The target here is a putative toxin-antitoxin toxin component of the PIN family, from an Armatimonadota bacterium; the sequence may be one domain of a larger protein. PIN-domain proteins typically cut RNA.

Target sequence: MPQRVVFDSNVIISAIGWGGKPRQCLSLAQDGKVHGLTCSAILDEVHQKLIQKLRFSTDRAQRYIEALREFLEVISTTGEVKGVCKDPKDEAVLECAVLGKASYLVTGDRDHLLPIREFRGILIVSPAEFLRILESDST

The binder is an 87-residue minibinder, and this is the design everything begins from.

Starting binder sequence: RELSNEEVDALMDIYAPIAMNFTKERGLVHAFKKAALEKGIKDGYLNPAEGPTPEEIEFTPESARAALSDVNTMDELLAFMKSLENQ

Here is the predicted structure of the unmutated complex.
């Protein structure tokens, strides 16, 4: 069965604007090699960053969100994961992974998410770590 | 005055193809990817500890727009393109 994976917003933004290891991770979901998961909180943050950081028009940003929805399963969150993180958007990402039954959360957030390393059976890994894990498992 | 996102987006529809064509015609694709990598690291979207390389950066309209995200005028575009030649 393919691994179930959540990508945080910065991994998605990096994949869109630069490529690299974040793009390789996202492409695994796009190609169906992993089961990509997301939620409205993550997609809203991606939409905001495309506009605010990359200066995309609203229409261009919306087209990227629609493309992401074509291959990421949107998980409905309930707000039940609280008090775990200082930052509510990090809590939303963790809740998405919990409710989506993810095995992995892929993030570059060295300050808040990566130090957790594991949450309720979910492994929190960098893009490089995730790619190395999948290379091992392909055998 | 600050440009709206719609104005910036329209400028990038003009500037990104100019920069990409200049880059290709001068054999500067590696220099472009290096500049884009450095900006991605500076802006916090690429992690230097993960060892990204210029070759991992795709040469696409999206990466050109990201590399040019601080460019708002033709003079700034020309300075960017000149900087690629100086690598």
């Amino acid at each position: 069965m393919p691994q179930r994976v959540v990508f945080d917003s910065n991994v998605i933004i990096s994949a869109i604007g630069w490529g690299g290891k974040p793009r390789q991770c996202l492409s695994l979901a796009q190609d169906g090699k992993v089961h990509g998961l997301t939620c409205s909180a993550i997609l809203d943050e991606v939409h905001q960053k495309l506009i605010q950081k990359l200066r995309f028009s609203t229409d261009r940003a919306q087209r990227y969100i629609e493309a992401l929805r074509e291959f990421l399963e949107v998980i409905s969150t309930t707000g039940e994961v609280k008090g775990v993180c200082k930052d509510p958007k990090d809590e939303a990402v963790l809740e998405c992974a919990v409710l989506g039954k993810a095995s992995y959360l892929v993030t570059g957030d060295r300050d808040h998410l990566l130090p957790i390393r594991e949450f309720r059976g979910i492994l929190i890994v960098s893009p490089a770590e995730f790619l190395r894990i999948l290379e091992s498992d392909s055998t | 005055r600050e440009l709206s996102n719609e104005e910036v987006d329209a400028l990038m529809d003009i500037y990104a193809p100019i920069a990409m064509n200049f880059t290709k015609e001068r054999g500067l694709v590696h220099a472009f990817k290096k500049a884009a990598l450095e900006k991605g690291i500076k802006d916090g979207y690429l992690n230097p500890a993960e060892g990204p390389t210029p070759e991992e950066i795709e040469f696409t309209p999206e990466s050109a727009r990201a590399a040019l995200s601080d460019v708002n005028t033709m003079d700034e575009l020309l300075a960017f393109m000149k900087s690629l030649e100086n690598q």

The site on the target is mostly helical, with loops between. It mixes greasy residues (Ile13, Ile16, Trp18, Leu54, Phe56) with many positive ones (Lys21, Arg23, Lys53, Arg55, Arg60). The starting binder meets it with acids near the charges and with Tyr45, Leu46, Ile57 and Ala66 around Trp18. Each variant below is judged against the parent sequence, meaning the best design so far. Poses and verdicts alike are a model's view of the interface; nothing was measured in a lab.

Does mutating the binder's arginine 65 to glutamate bring about stronger binding than the parent sequence's? No, binding is predicted to weaken. Arg65, on the third helix, lies against the target's Arg60, two positive charges side by side. Glu65 forms a salt bridge with Arg60 instead, but the binder's Asp13 loses its own bridge to that residue, and Glu58 loses its bridge to Arg23. The new charge pair probably replaces existing ones rather than adding to them. The parent stays.

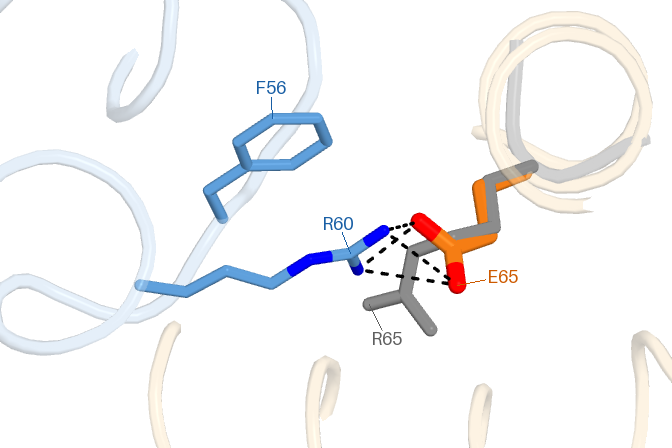
Arginine 65 to glutamate, with the old side chain in gray, the new one in orange and the target's Phe56 and Arg60 in blue. Each close-up shows one of several predicted models, with close polar atoms joined by dashes; the text goes by what most predictions agree on, which may be fewer bonds.

How would you describe the impact of glutamate 50 to isoleucine plus glutamate 62 to aspartate on binding? Negative, most likely, by the model's estimate. In the parent, loop residue Glu50 hydrogen-bonds to the target's Ser126 through its side chain and to Lys21 through its backbone, and rests on Ala128. Ile50 has only Gly108 to lean on. On the third helix, Asp62 keeps the hydrogen bond to Tyr64 but loses the packing. Isoleucine cannot replace glutamate's polar contacts, a likely part of the loss, though the two mutations were not separated. The parent is unchanged.

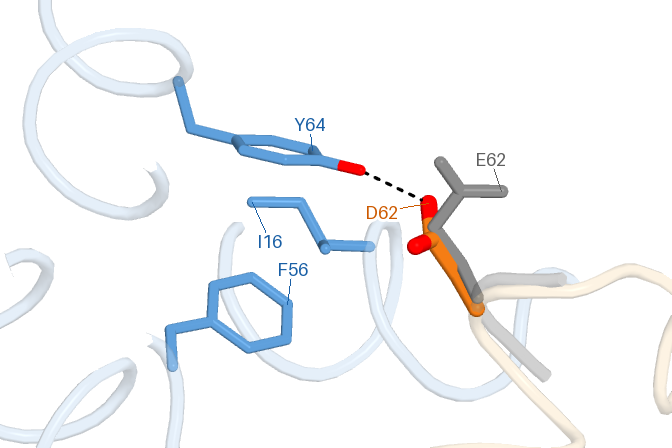
Glutamate 62 to aspartate, beside the target's Ile16, Phe56 and Tyr64.

Should arginine 65 to histidine go into the affinity-maturation round? Yes; it is predicted to boost binding. The arginine only lay against Arg60. His65 hydrogen-bonds to the backbone of the target's Leu54 and packs on Phe56, while the binder's Met12 gains contact with Arg55. There is a price, since Asp9 loses its salt bridge with Arg60. The gain may come from a polar, aromatic side chain suiting both new partners. This variant becomes the parent sequence.

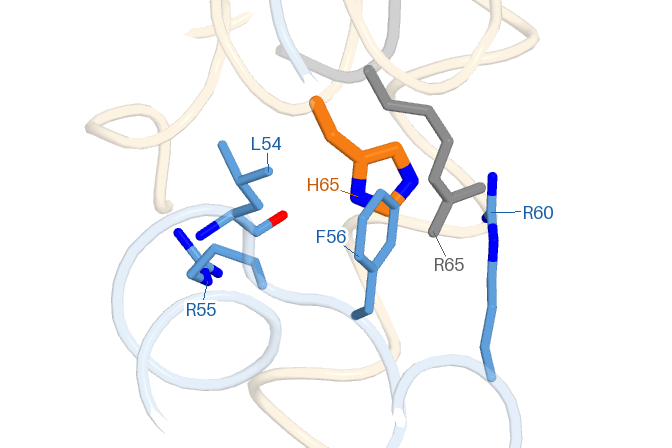
Arginine 65 to histidine, with the target's Leu54, Arg55, Phe56 and Arg60.

Does pairing glutamate 62 to phenylalanine with alanine 66 to phenylalanine bring about stronger binding than the parent sequence's? No, the model expects much weaker binding. Glu62 now packs on the target's Ile16, Phe56 and Tyr64, hydrogen-bonds to Tyr64 and pairs with Arg60; Phe62 keeps only the Phe56 contact. Phe66 still covers Gly17 and Trp18, as alanine did, and adds Leu54. Phenylalanine has no charge to offer Arg60, which may account for some of the drop, but the mutations came together. The parent holds.

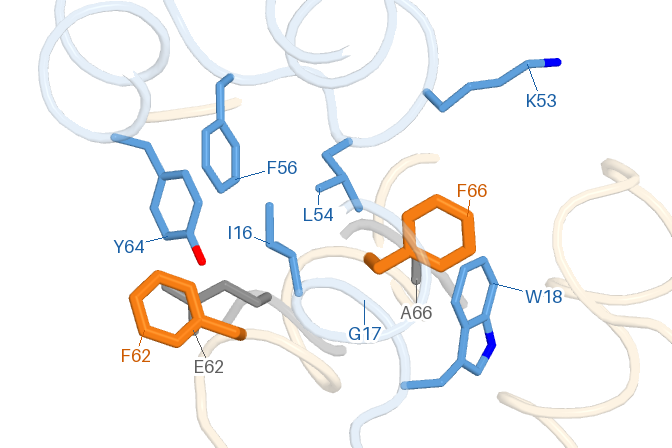
Alanine 66 and glutamate 62, both to phenylalanine, near the target's Ile16, Gly17, Trp18, Lys53, Leu54, Phe56 and Tyr64.

How would you describe the impact of glutamate 2 to lysine plus histidine 65 to arginine on binding? Positive, most likely, according to the prediction. Residue 2 has no steady contact with the target before or after. Arg65 is back, but placed differently than in the starting design: it hydrogen-bonds to the backbones of Leu54 and Arg55 and packs on Phe56, though still close to the like-charged Arg60. The binder's Asp9 also gains contact with Phe56 and the backbone of Ser57. The extra hydrogen bond is a plausible help, but lysine 2 cannot be ruled out. The pair is carried forward.

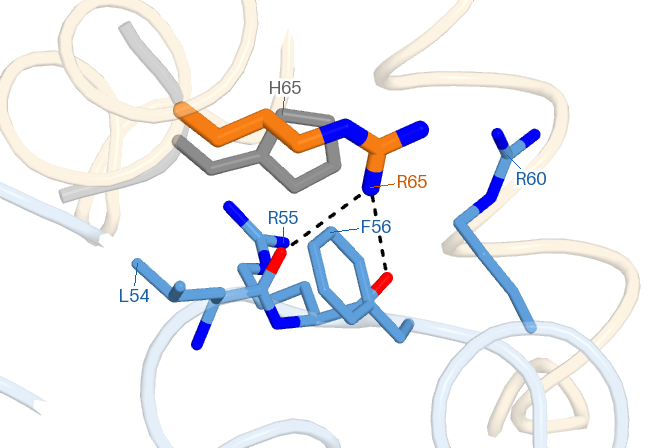
Histidine 65 to arginine, with the target's Leu54, Arg55, Phe56 and Arg60.

Should glutamate 50 to aspartate go into the affinity-maturation round? Optional; predicted binding seems unaffected. Asp50 keeps every contact Glu50 had: the backbone hydrogen bond to the target's Lys21, the side-chain bonds to Ser126 and the backbone of Ala128, and the packing on Ala128. Either acid seems able to do this job. The parent keeps its glutamate.

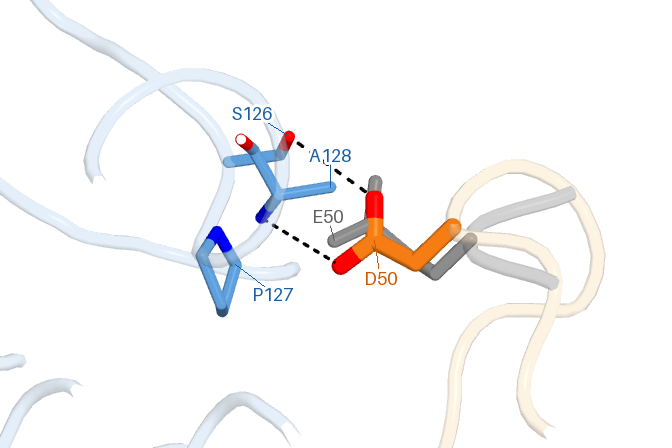
Glutamate 50 to aspartate, next to the target's Ser126, Pro127 and Ala128.

Does aspartate 43 to glutamate, with glutamate 58 to aspartate, bring about stronger binding than the parent sequence's? Yes, stronger binding is predicted. On the second helix, Glu43 keeps the salt bridge to the target's Lys53 but loses some packing there. In the loop, Glu58 lay on Gly19; Asp58 moves onto Trp18 and Arg23 and forms a salt bridge with Arg23. Both positions keep their backbone or charge partner, and the added bridge is a reasonable explanation, though the swaps were not tried singly. Both are adopted into the parent sequence.

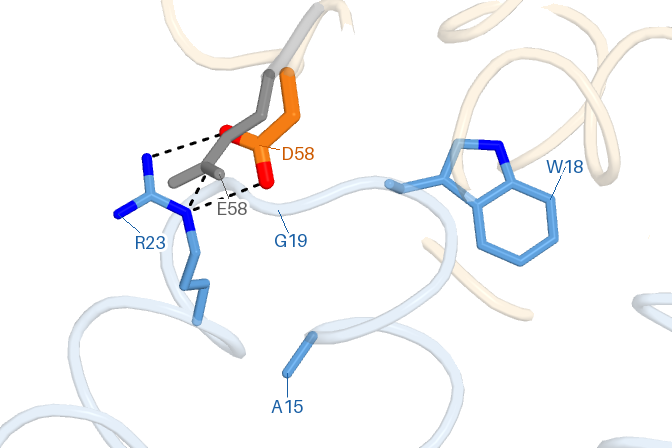
Glutamate 58 to aspartate, with the target's Ala15, Trp18, Gly19 and Arg23.

How would you describe the impact of isoleucine 57 to histidine plus leucine 68 to threonine on binding? Strongly negative, most likely, in the model's view. His57 still packs on the target's Trp18, as isoleucine did, and Thr68 gives up only a glancing touch on Arg55. Elsewhere, Asp9 loses Phe56 and Met12 loses Arg55, while Leu3 and Asn5 pick up hydrogen bonds. Histidine is less greasy beside Trp18, but the contacts do not really explain so large a drop. The parent remains.

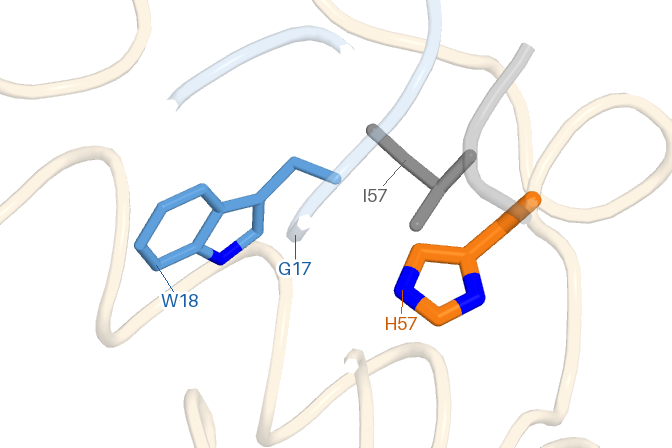
Isoleucine 57 to histidine, against the target's Gly17 and Trp18.

Should glutamate 43 to lysine and tyrosine 45 to tryptophan go into the affinity-maturation round? No; together they are predicted to undermine binding badly. Lys43 loses the salt bridge to the target's Lys53, whose charge it now shares. Tyr45 packs on Asn10, Ile13, Trp18 and Lys53 and hydrogen-bonds to Ser14 through its backbone; Trp45 holds only Trp18 and Lys53. Losing the opposite charge at 43 likely hurts, but the tryptophan's share is unknown. Neither mutation is kept.

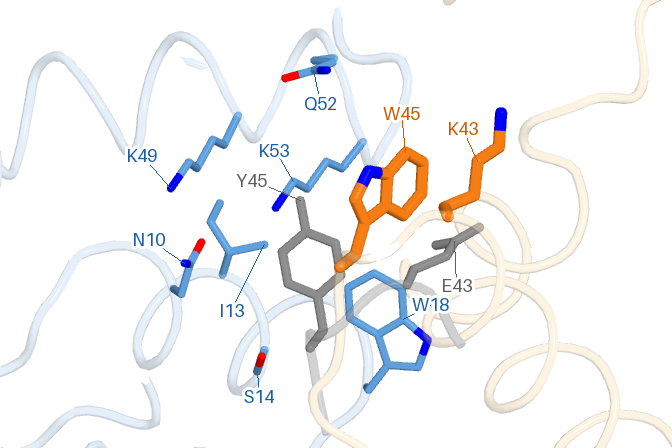
Tyrosine 45 to tryptophan and glutamate 43 to lysine, around the target's Asn10, Ile13, Ser14, Trp18, Lys49, Gln52 and Lys53.

Does aspartate 9 to asparagine, with leucine 68 to lysine, bring about stronger binding than the parent sequence's? No, the prediction is for far weaker binding. Asp9, on the first helix, is busy: it bridges to the target's Arg60, hydrogen-bonds to Ser57 and its backbone, and packs on Phe56. Leu68 merely grazes Arg55. The model cannot settle on a reliable pose for the variant, so its new contacts cannot be read. Asparagine lacks the charge that pairs with Arg60, a possible cause. The parent stands.

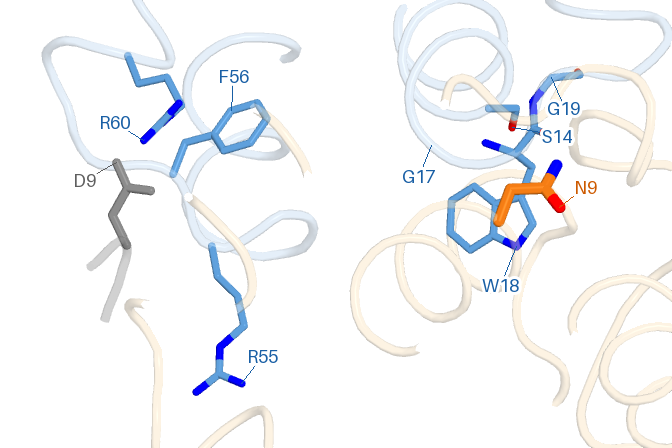
Aspartate 9 to asparagine, laid onto the earlier design's pose, with the target's Ser14, Gly17, Trp18, Gly19, Arg55, Phe56 and Arg60.

How would you describe the impact of leucine 46 to alanine plus aspartate 58 to glutamate on binding? Negative, most likely, and by a wide predicted margin. Leu46 packs on the target's Trp18, and Ala46 touches nothing steadily. Glu58 keeps the bridge to Arg23 and the backbone bond to Trp18, but trades packing on Trp18 for Gly19. Glu50 and Asn47 also lose contacts. Less greasy surface against Trp18 would fit the result, with the blame unresolved between the two. The parent is retained.

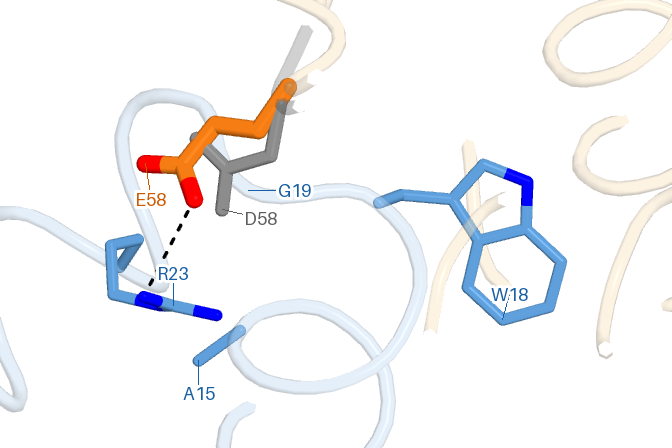
Aspartate 58 to glutamate, beside the target's Ala15, Trp18, Gly19 and Arg23.

Should asparagine 5 to serine go into the affinity-maturation round? Optional; binding is predicted to stay about the same. Asn5, on the first helix, packs on the target's Ile51. The smaller Ser5 makes only light contact with Ile51, Phe56, Ser57 and Thr58. This spot probably contributes little through its side chain. The parent keeps asparagine.

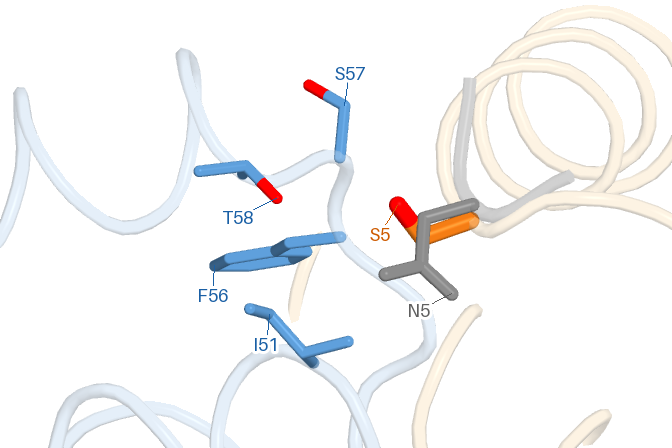
Asparagine 5 to serine, near the target's Ile51, Phe56, Ser57 and Thr58.

Does glycine 40 to lysine, with alanine 66 to leucine, bring about stronger binding than the parent sequence's? No, binding is predicted to be much weaker. Both new side chains actually gain contact: Lys40 packs on the target's Trp18, which glycine just brushed, and Leu66 adds Leu54 to Gly17 and Trp18. Yet the whole binder shifts, and Ala36 loses its backbone hydrogen bond to Trp18. Added bulk may be forcing the shift, from one position or both. The parent does not change.

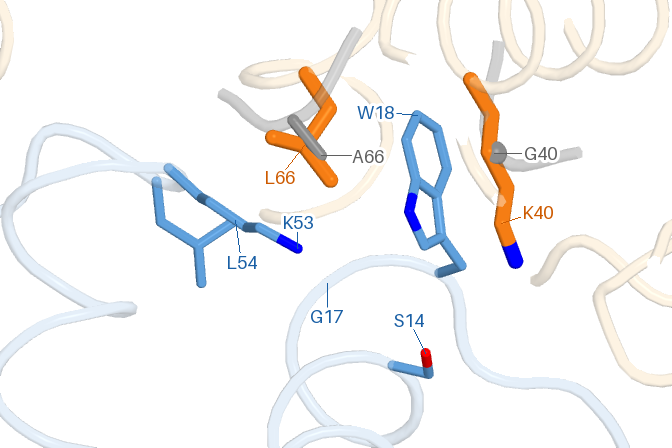
Alanine 66 to leucine and glycine 40 to lysine, with the target's Ser14, Gly17, Trp18, Lys53 and Leu54.

How would you describe the impact of valine 8 to tyrosine plus aspartate 9 to asparagine on binding? Sharply negative, most likely, as modelled. Tyr8 packs on the target's Arg55 just as valine did. Asn9 still reaches Ser57 and hydrogen-bonds to Arg60, but the salt bridge, the Phe56 contact and the bonds to Ser57 are gone. A neutral side chain is a weaker partner for Arg60, which may matter here, though tyrosine 8 came along too. The parent is kept.

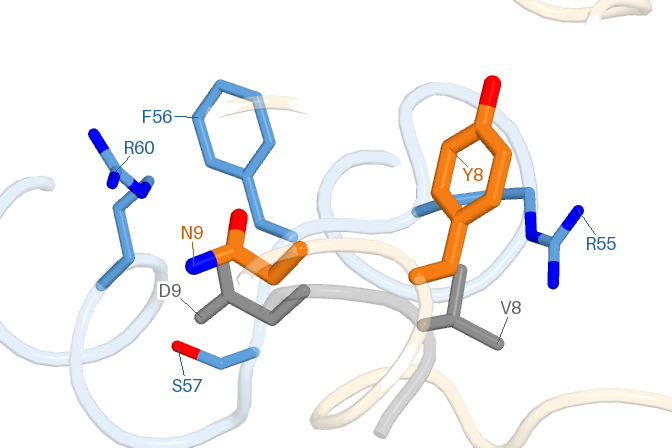
Aspartate 9 to asparagine and valine 8 to tyrosine, facing the target's Arg55, Phe56, Ser57 and Arg60.

Should glutamate 43 to leucine and alanine 66 to valine go into the affinity-maturation round? No; the pair is predicted to undermine binding severely. Leu43 packs on the target's Trp18 but abandons the salt bridge with Lys53. Val66 keeps Gly17 and Trp18 and reaches Leu54. Meanwhile Asp9 loses Phe56 and the backbone of Ser57. Swapping a charge partner for grease near a lysine is a likely cost, but valine's part is unclear. Both are dropped.

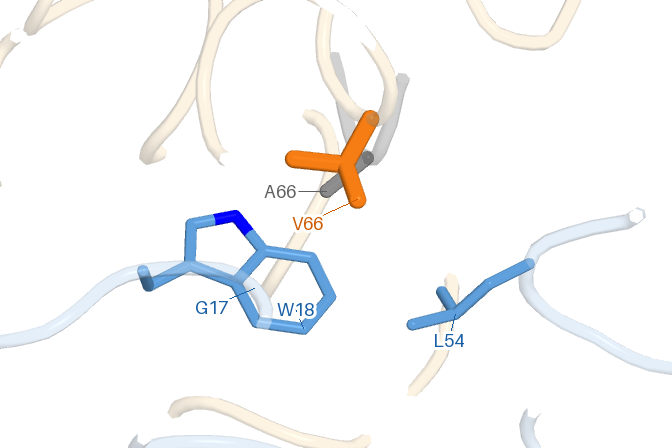
Alanine 66 to valine, with the target's Gly17, Trp18 and Leu54.

Does glutamate 56 to isoleucine, with glutamate 62 to aspartate, bring about stronger binding than the parent sequence's? No, much weaker binding is predicted. Ile56 keeps the backbone pairing with the target's Gly20 but loses the salt bridge to Lys21. Asp62 keeps its hydrogen bond to Tyr64 and loses the packing on Ile16 and Tyr64. An uncharged residue cannot satisfy Lys21, and a shorter acid covers less, so either could contribute. The parent continues.

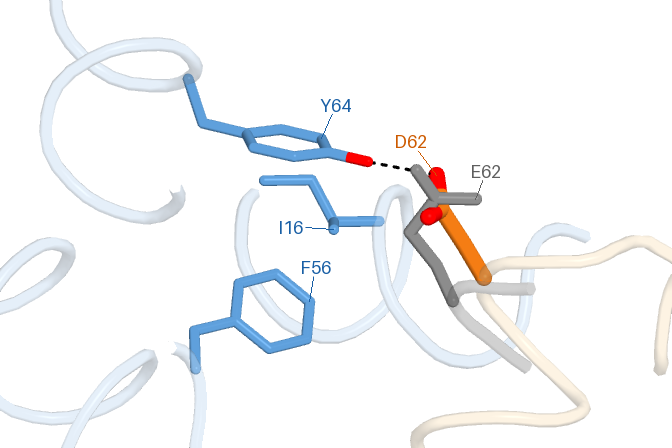
Glutamate 62 to aspartate, near the target's Ile16, Phe56 and Tyr64.

How would you describe the impact of glutamate 43 to tyrosine plus proline 52 to serine on binding? Heavily negative, most likely, by prediction. Tyr43 finds no steady partner on the target, so the bridge to Lys53 is lost outright. Ser52 loses proline's faint touch on Lys21, and Glu50 drops its backbone bond to the same lysine. The missing negative charge at 43 is a plausible factor, not an isolated one. The parent is untouched.

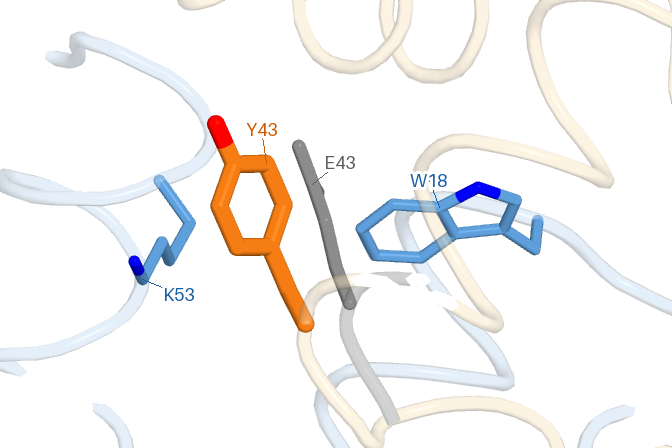
Glutamate 43 to tyrosine, with the target's Trp18 and Lys53.

Should aspartate 9 to glutamate and glycine 40 to aspartate go into the affinity-maturation round? No; they are predicted to undermine binding by a large margin. Glu9 keeps the negative charge opposite the target's Arg60 but is longer, and Asp40 puts a charge where glycine brushes Trp18. Again there is no trustworthy pose, so the contacts cannot say what fails. Extra length at 9 or the charge at 40 might be at fault. The parent survives intact.

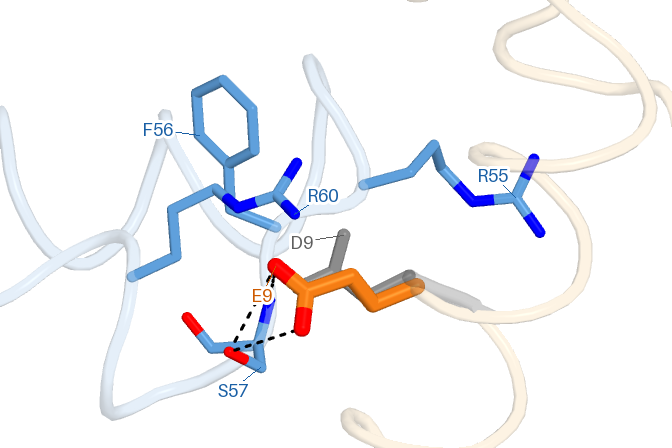
Aspartate 9 to glutamate, by the target's Arg55, Phe56, Ser57 and Arg60.

Does serine 63 to leucine, with serine 69 to glutamate, bring about stronger binding than the parent sequence's? No, binding is predicted to weaken. Leu63 packs on the target's Trp18 and pairs with Gly17 through its backbone, where serine only skimmed Ile16 and Gly17. Glu69 still packs on Lys53 but loses serine's hydrogen bond to it. Backbone pairings from Glu56 to Gly20 and Asp58 to Trp18 also vanish. The larger side chains may disturb that neighboring loop. The parent stays as it is.

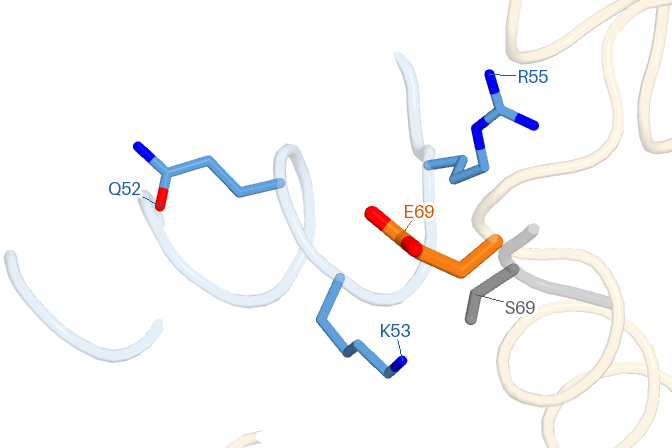
Serine 69 to glutamate, with the target's Gln52, Lys53 and Arg55.

The overall best is therefore the parent sequence that took on glutamate 43 and aspartate 58. It differs from the starting design at three positions: lysine 2, glutamate 43 and aspartate 58. Arginine 65 is back to its original identity. Binding is predicted to be far stronger than the start's, with a confident modelled interface.

Final binder sequence: RKLSNEEVDALMDIYAPIAMNFTKERGLVHAFKKAALEKGIKEGYLNPAEGPTPEEIDFTPESARAALSDVNTMDELLAFMKSLENQ

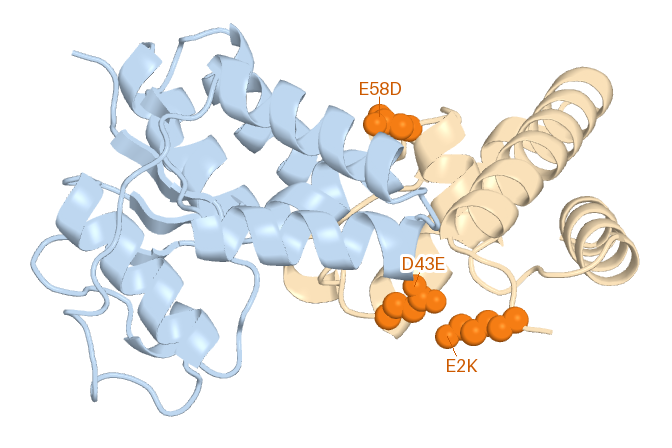
The whole final complex, target in pale blue and binder in pale orange, with the side chains that differ from the start as orange spheres.

So what does this target want from a binder? Above all, the predictions favor acids opposite its positive charges. Position 9 wants aspartate for Arg60 and Ser57: every variant without it fell far behind, although each carried a second mutation. Position 43 wants an acid for Lys53; lysine, leucine and tyrosine all coincided with large losses, again in pairs. Glutamate at 56 for Lys21 and aspartate at 58 for Arg23 look sound on thinner evidence. At 50 either acid serves, while isoleucine appeared in a weaker pair.

Around Trp18, the predictions favor keeping leucine 46, isoleucine 57 and tyrosine 45, and a small residue at 66, where leucine, valine and phenylalanine all came with big drops despite extra contacts. Position 62 seems best as glutamate, which both packs and hydrogen-bonds. Position 65 wants a side chain that reaches the backbone near Leu54 and packs on Phe56; histidine and arginine can both do so, and glutamate does not. Position 5 is tolerant.

What to avoid is losing a charge partner, or adding bulk simply because it touches more. Several variants gained contacts and were still predicted to bind worse.